# A nanobody against a helix-turn-helix regulator

Our target was a helix-turn-helix transcriptional regulator from Bacteroidota, possibly just one domain of it. The site lay near the end of its chain, along a largely hydrophobic helical face and the tail beyond.

The target sequence: MQQENSEELSEREREVLQKIALGKTNKEVANELFISTHTVISHRKNITRKLGIKTVSGLTVYAILNQIISMEDIS

The starting nanobody: QVQLQESGGGLVQAGGSLRLSCAASGSTFIFLLMGWYRQAPGKEREFVATILDSGFAKYADSVKGRFTISRDNAKNTVYLQMNSLKPEDTAVYYCAVLATRPDDPDRPFSYWGQGTQVTVSS

Numbering runs sequentially along each chain, with no antibody scheme. All structures and binding effects here were predicted, not measured, and could be mistaken.

At the start, the nanobody's L32 and L33, in CDR1, and L98, in CDR3, together covered the target's T60, V61, I64 and L65. Its S110 hydrogen-bonded to the backbone of target M71 and I74, and its framework R45 formed a salt bridge with target E72. We'll compare each trial with the best design up to that point, the reference.

## The helical face and CDR2

The first trial combined L to F at position 32, T to V at position 50 and S to D at position 110, for a large predicted loss. No reliable binding arrangement emerged. Originally, L32 had rested against target V61, T50 had grazed L65 and M71, and S110 had bonded to the tail's backbone. Aspartate might suit that backbone poorly, but we couldn't separate the three replacements.

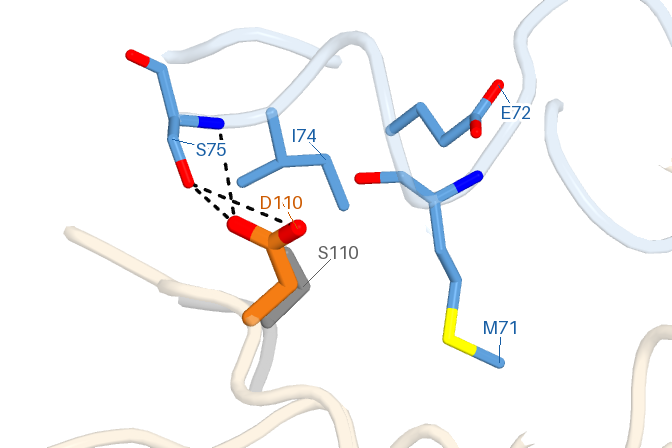
S to D at position 110 near target M71, E72, I74 and S75, with the old side chain gray, the new one orange and target residues blue. The close-ups each come from a single predicted structure, whose polar contacts are dashed; the description keeps to bonds found in a majority of the models.

Next came L to F at position 52, F to Y at position 56 and F to E at position 109. This design was predicted to bind better and became the reference. In CDR2, position 52 moved its contact from target L65 to V61, while Y56 settled against L65, where phenylalanine had made no steady contact. Position 109 still only brushed the tail, and framework Y37 gained a hydrogen bond to target S70. The two rings plausibly covered the hydrophobic face more fully, though no replacement was tested alone.

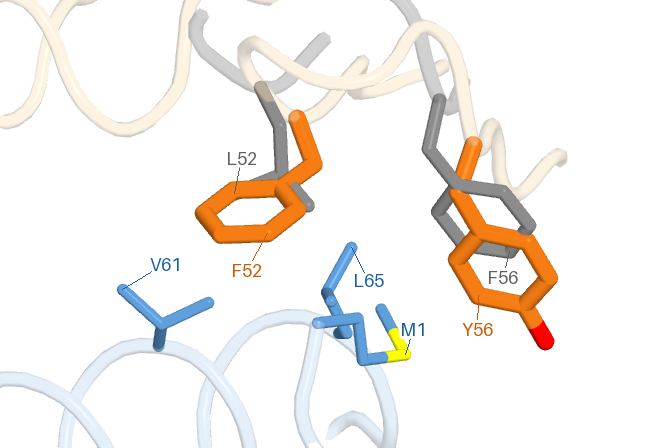
L to F at position 52 and F to Y at position 56, with target M1, V61 and L65.

T to A at position 50, by itself, gave a predicted gain and was carried forward. Threonine had skimmed target L65 and M71, and alanine skimmed only L65. Elsewhere, the nanobody's K58 gained a hydrogen bond to N66, its A96 met M71, and its Y37 traded the bond to S70 for packing. Perhaps the smaller side chain let these neighbors settle against the target.

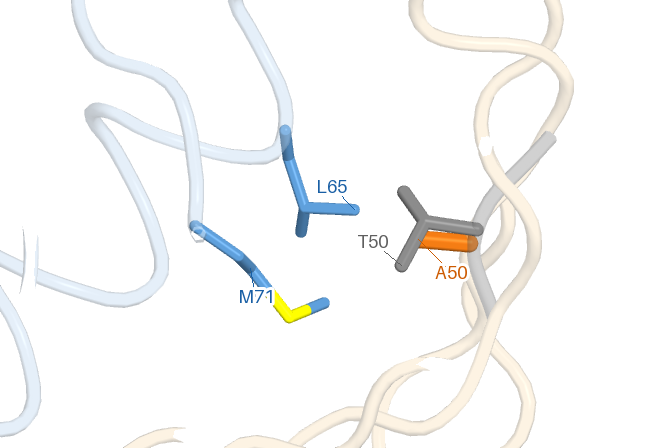
T to A at position 50, beside target L65 and M71.

## CDR3 and the neighboring loops

With P to R at position 102, predicted binding was about unchanged, so the reference stayed. Neither residue touched the target steadily, which probably left the new charge without a partner. The nanobody's D106 did lose contact with target V56, at no evident cost.

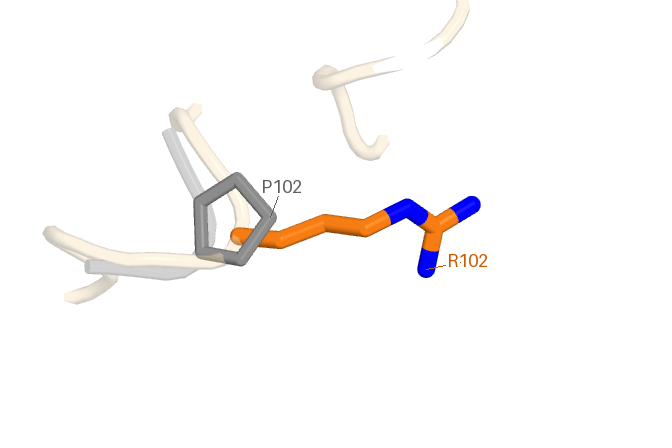
P to R at position 102, with no target residue near enough to draw.

We then had T to R at position 100, D to H at position 106 and P to Q at position 108, and the design scored far below the reference. The nanobody shifted on the target. T100 had grazed S57 and D106 had leaned on V56, but neither replacement found a steady partner. Position 108 left S57 and T60 for a backbone hydrogen bond with Q67, and the nanobody's P105 lost its bond to S57. Removing a rigid proline may have helped reshape the loop.

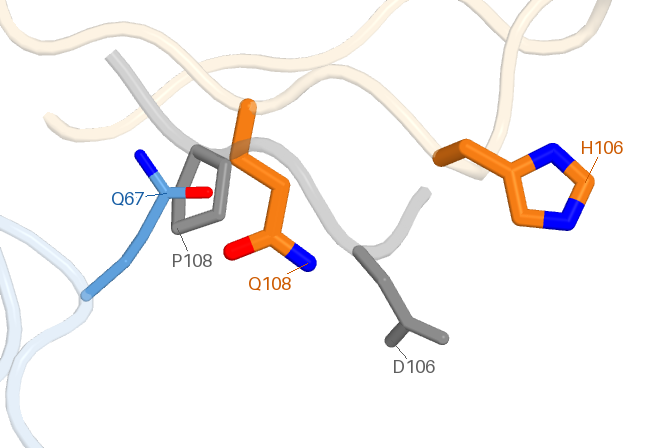
P to Q at position 108 and D to H at position 106 with target Q67, the old binder laid onto the new pose.

L to Y at position 33, P to A at position 108 and E to I at position 109 made what was expected to be a much weaker binder. L33 had reached target V61, I64, L65 and M71, whereas tyrosine kept only I64 and M71. Alanine gave up proline's close fit against S57 and T60, and position 109 remained peripheral. The nanobody's Y37 also lost its backbone bond to M71. New contacts with L65 apparently couldn't compensate.

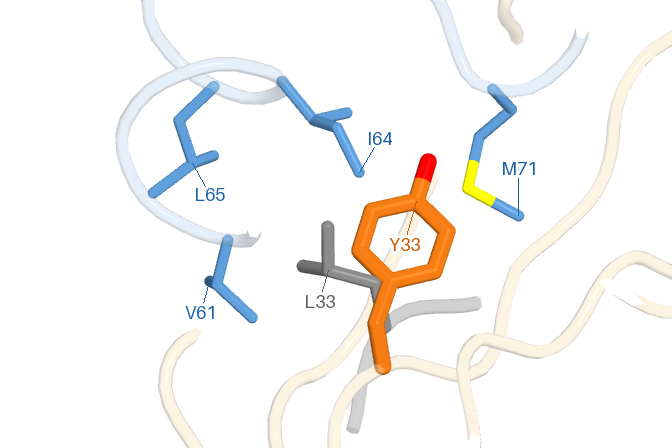
L to Y at position 33, among target V61, I64, L65 and M71.

F to G at position 52, L to F at position 98 and S to R at position 110 brought a large predicted loss. Glycine, with no side chain, gave up target V61. F98 and R110 kept their predecessors' partners, yet the nanobody's K58 and P105 lost their hydrogen bonds to N66 and S57. The cause could have been the missing ring, the added bulk, or both.

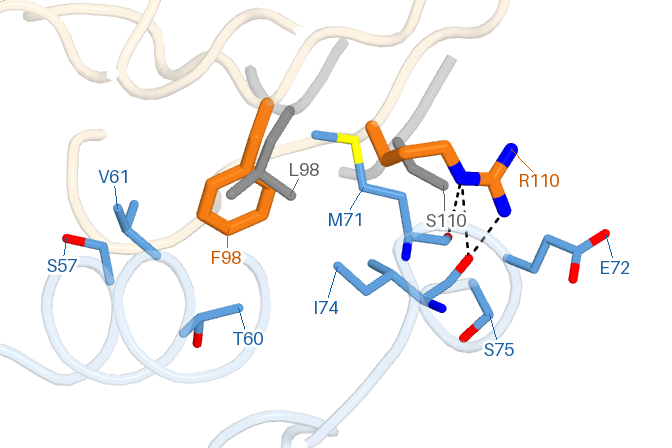
L to F at position 98 and S to R at position 110, with target T60, V61, M71 and I74 among the residues drawn.

## The hydrophobic center

L to F at position 32, now on its own, was predicted to bind far more weakly. Leucine had sat against target V61, and with phenylalanine the complex could not be modelled with confidence. A ring is broader and stiffer than leucine's side chain, so I would suspect crowding.

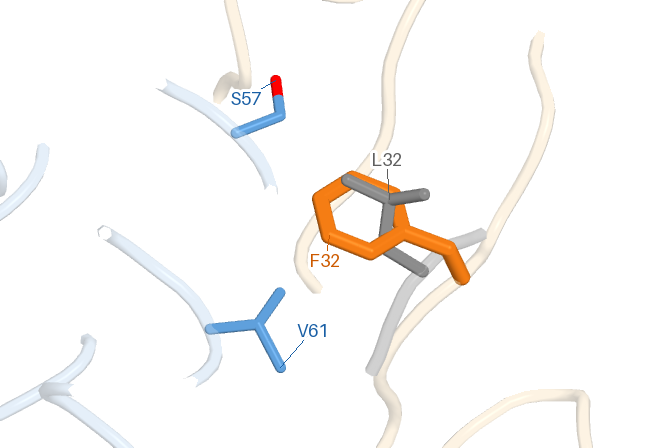
L to F at position 32, near target S57 and V61.

The trial with L to F at position 33, T to L at position 100 and E to D at position 109 scored far below the reference. It yielded no dependable docking. T100 and E109 had only skirted the target, while L33 had been nestled among V61, I64, L65 and M71. That made position 33 the likeliest culprit, without proving it.

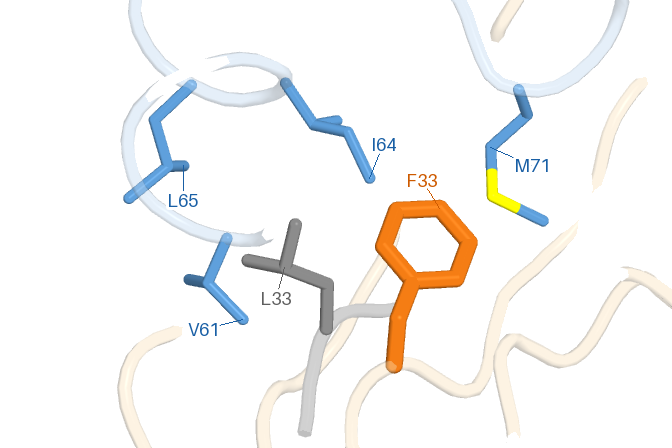
L to F at position 33, with target V61, I64, L65 and M71.

For L to V at position 98, the predicted loss was large, and the nanobody's placement became uncertain. Leucine had spanned target T60, V61, I64 and I74, linking the helix to the tail. Valine is hydrophobic too, but it is shorter and branches next to the backbone, so it probably couldn't fill the same space.

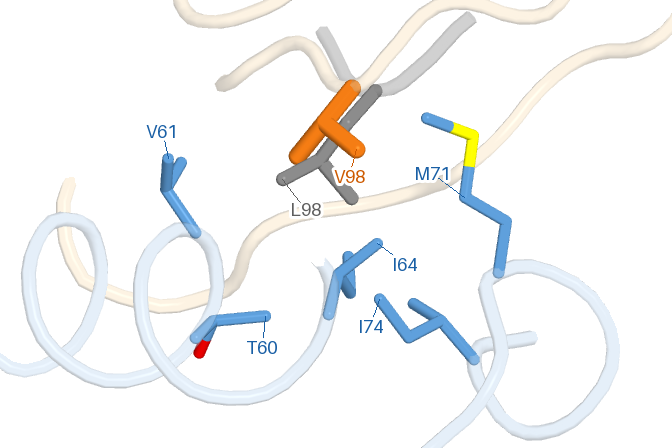
L to V at position 98, facing target T60, V61, I64, M71 and I74.

## CDR2 and the rim of the site

S to D at position 54, T to V at position 100 and D to S at position 103 were together predicted to bind more tightly, and all three entered the reference. S54 had lacked a steady partner, but aspartate hydrogen-bonded to the backbone of target M1. V100 grazed S57 as threonine had, and position 103 stayed clear of the target. Meanwhile the nanobody's D106 gained hydrogen bonds to the backbone and side chain of S57. Carboxylates are good acceptors for exposed backbone amide groups, which may explain the gain, although we couldn't assign it to one replacement.

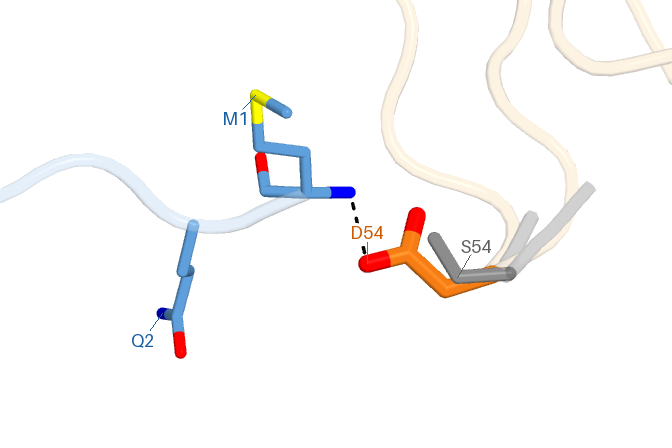
S to D at position 54, beside target M1 and Q2.

Then came A to Q at position 50, F to I at position 52 and Y to F at position 56, a design predicted to bind much worse. Q50 now pressed against target L65, I52 left M1 and V61 for L65, and F56 kept L65 but lost M1. The nanobody's L33 lost V61, and its Y37 lost the backbone bond to M71. Gathering around L65 seemed to come at the expense of the wider interface.

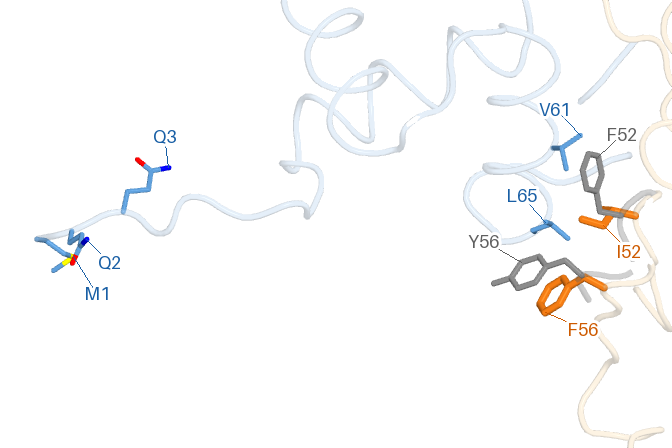
F to I at position 52 and Y to F at position 56, with target M1, Q2, Q3, V61 and L65.

Y to H at position 56, L to F at position 98 and D to E at position 106 produced a large predicted loss. Histidine only brushed target L65, where tyrosine had covered both it and M1. F98 again kept leucine's partners. Glutamate, despite its matching charge, lost aspartate's hydrogen bonds to V56 and S57, suggesting that length mattered there, though the other replacements clouded the comparison.

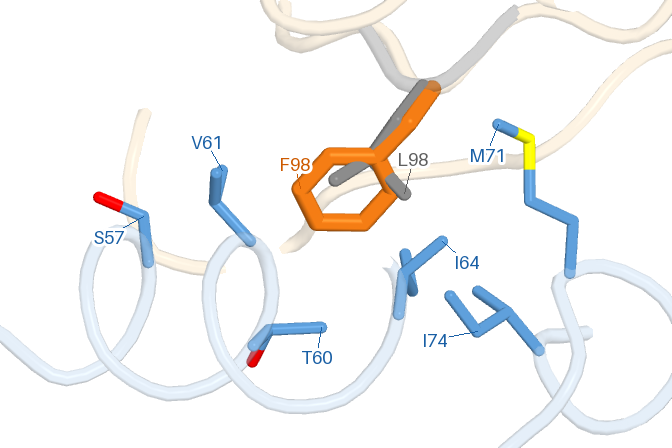
L to F at position 98, with target S57, T60, V61, I64, M71 and I74.

F to Y at position 52 scored about level with the reference, which was retained. Both rings lay against target M1 and V61, so the hydroxyl seemed to add little. The nanobody's D106 lost its bonds to S57, a caution against crediting them too heavily for the earlier gain.

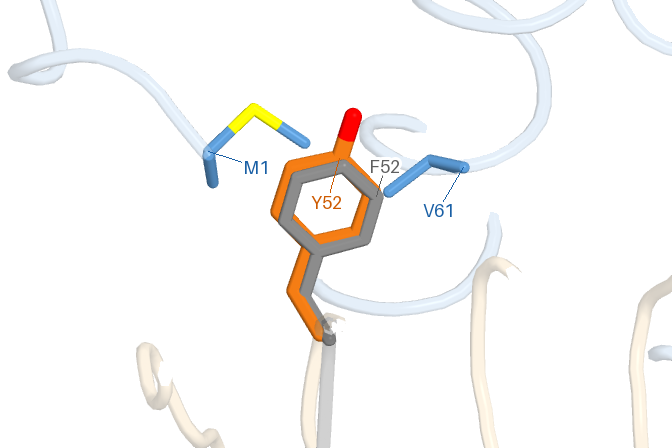
F to Y at position 52, next to target M1 and V61.

## The tail and the adjoining helix

With L to I at position 33, Y to R at position 56 and D to W at position 106, we had a design expected to be a far weaker binder. No trustworthy complex was found. The replacements altered the branching of a side chain facing target V61 and I64, put a charge where tyrosine had covered L65, and removed the carboxylate beside S57. Any of these might have contributed.

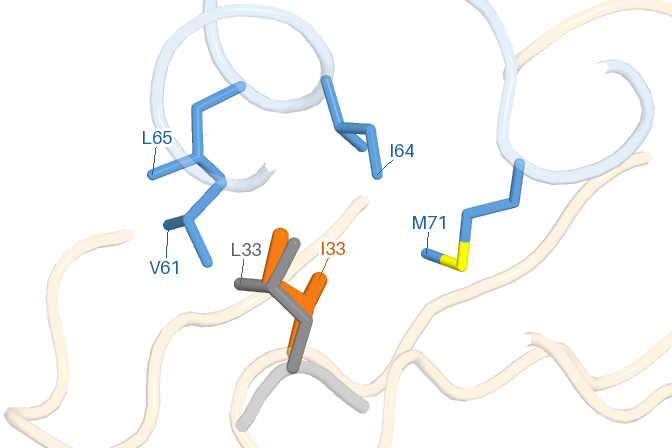
L to I at position 33, among target V61, I64, L65 and M71.

S to F at position 110 was predicted to bind far worse, with no convincing placement on the target. Serine had tucked against target M71 and I74 and hydrogen-bonded to their backbone. Those neighbors are hydrophobic, but a bulky ring without a hydroxyl probably couldn't reproduce that close, polar fit.

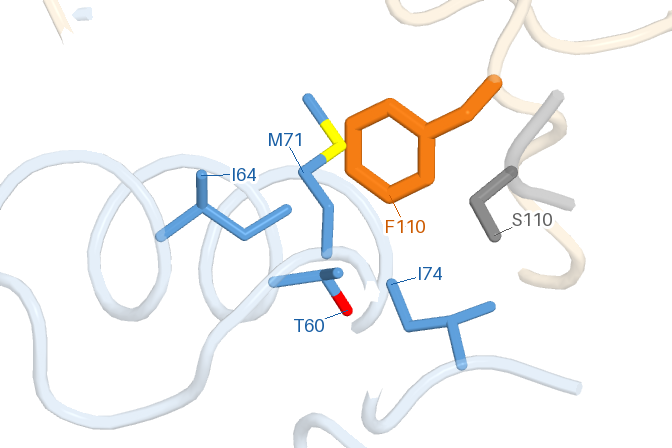
S to F at position 110, near target T60, I64, M71 and I74.

F to V at position 52, D to M at position 54 and S to L at position 110 scored well below the reference, a large predicted loss. Valine only grazed target V61 and L65, giving up the ring's hold on M1 and V61, and methionine lost the bond to M1. Leucine still touched M71 and I74 but made no hydrogen bonds to them. Hydrophobic contact alone seemed a poor substitute, although the replacements weren't separated.

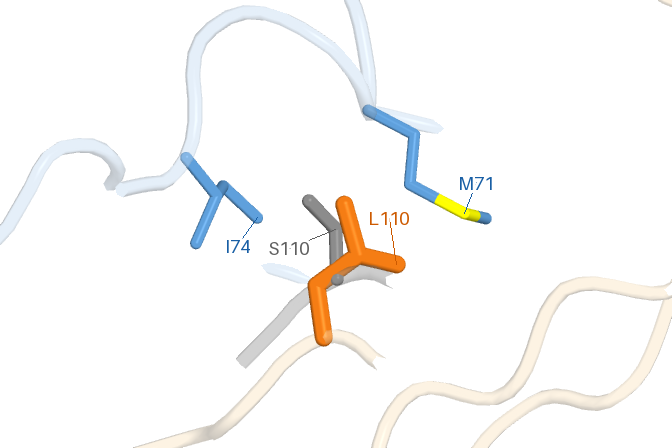
S to L at position 110, against target M71 and I74.

L to V at position 33, A to S at position 50 and Y to S at position 56 were predicted to bind much more weakly. Valine kept target V61 but lost I64, L65 and M71, and neither serine made steady contact. The nanobody's F52 picked up L65 but lost M1. Together, these side chains probably left too much of the hydrophobic face uncovered.

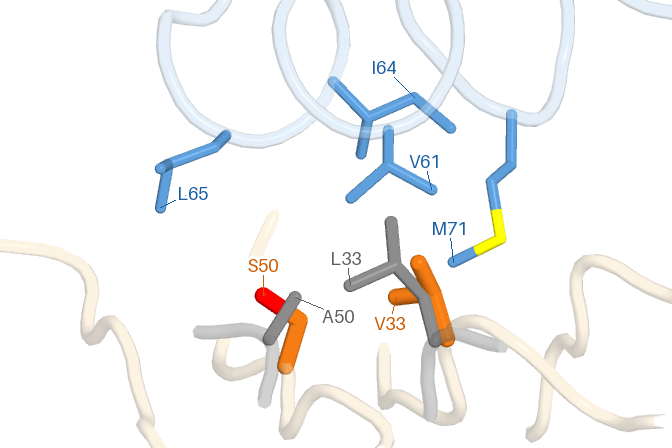
L to V at position 33 and A to S at position 50, with target V61, I64, L65 and M71.

## The interface as a whole

The best design was the reference that introduced D54, V100 and S103, and it also carried A50, F52, Y56 and E109. It was predicted to bind far better than the start, with a confidently modelled interface.

Its sequence: QVQLQESGGGLVQAGGSLRLSCAASGSTFIFLLMGWYRQAPGKEREFVAAIFDDGYAKYADSVKGRFTISRDNAKNTVYLQMNSLKPEDTAVYYCAVLAVRPSDPDRPESYWGQGTQVTVSS

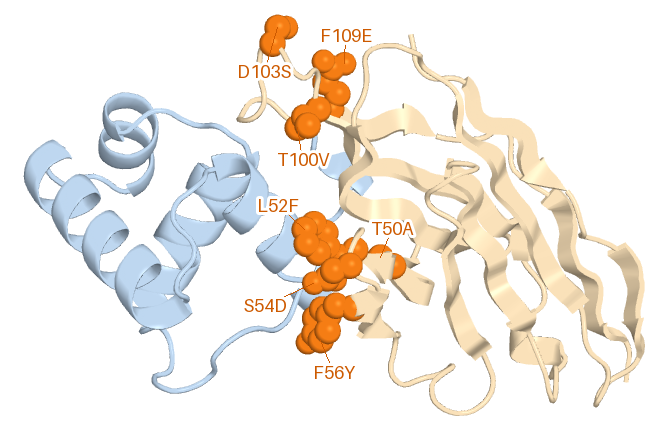
The whole final complex, target pale blue and nanobody pale orange, with side chains that differ from the start as orange spheres.

So what did this target want? The predictions favored leucines at nanobody positions 32, 33 and 98, over the helical face around target V61 and I64. Around them, they favored a small alanine at 50, an aromatic ring at 52 and tyrosine at 56. They favored serine at 110 for the tail's backbone and, on evidence from combined replacements, aspartates at 54 and 106 and proline at 108. Framework Y37, R45 and W112, never varied, held target M71 and E72.

What the predictions disfavored most clearly was a ring at 32, a shorter side chain at 98 and a bulky one at 110. Every design that replaced L33 or gave up the ring at 52 was also predicted to bind much worse, always with other replacements present. On this face, being hydrophobic didn't appear to be enough, and a side chain also needed to match the space available.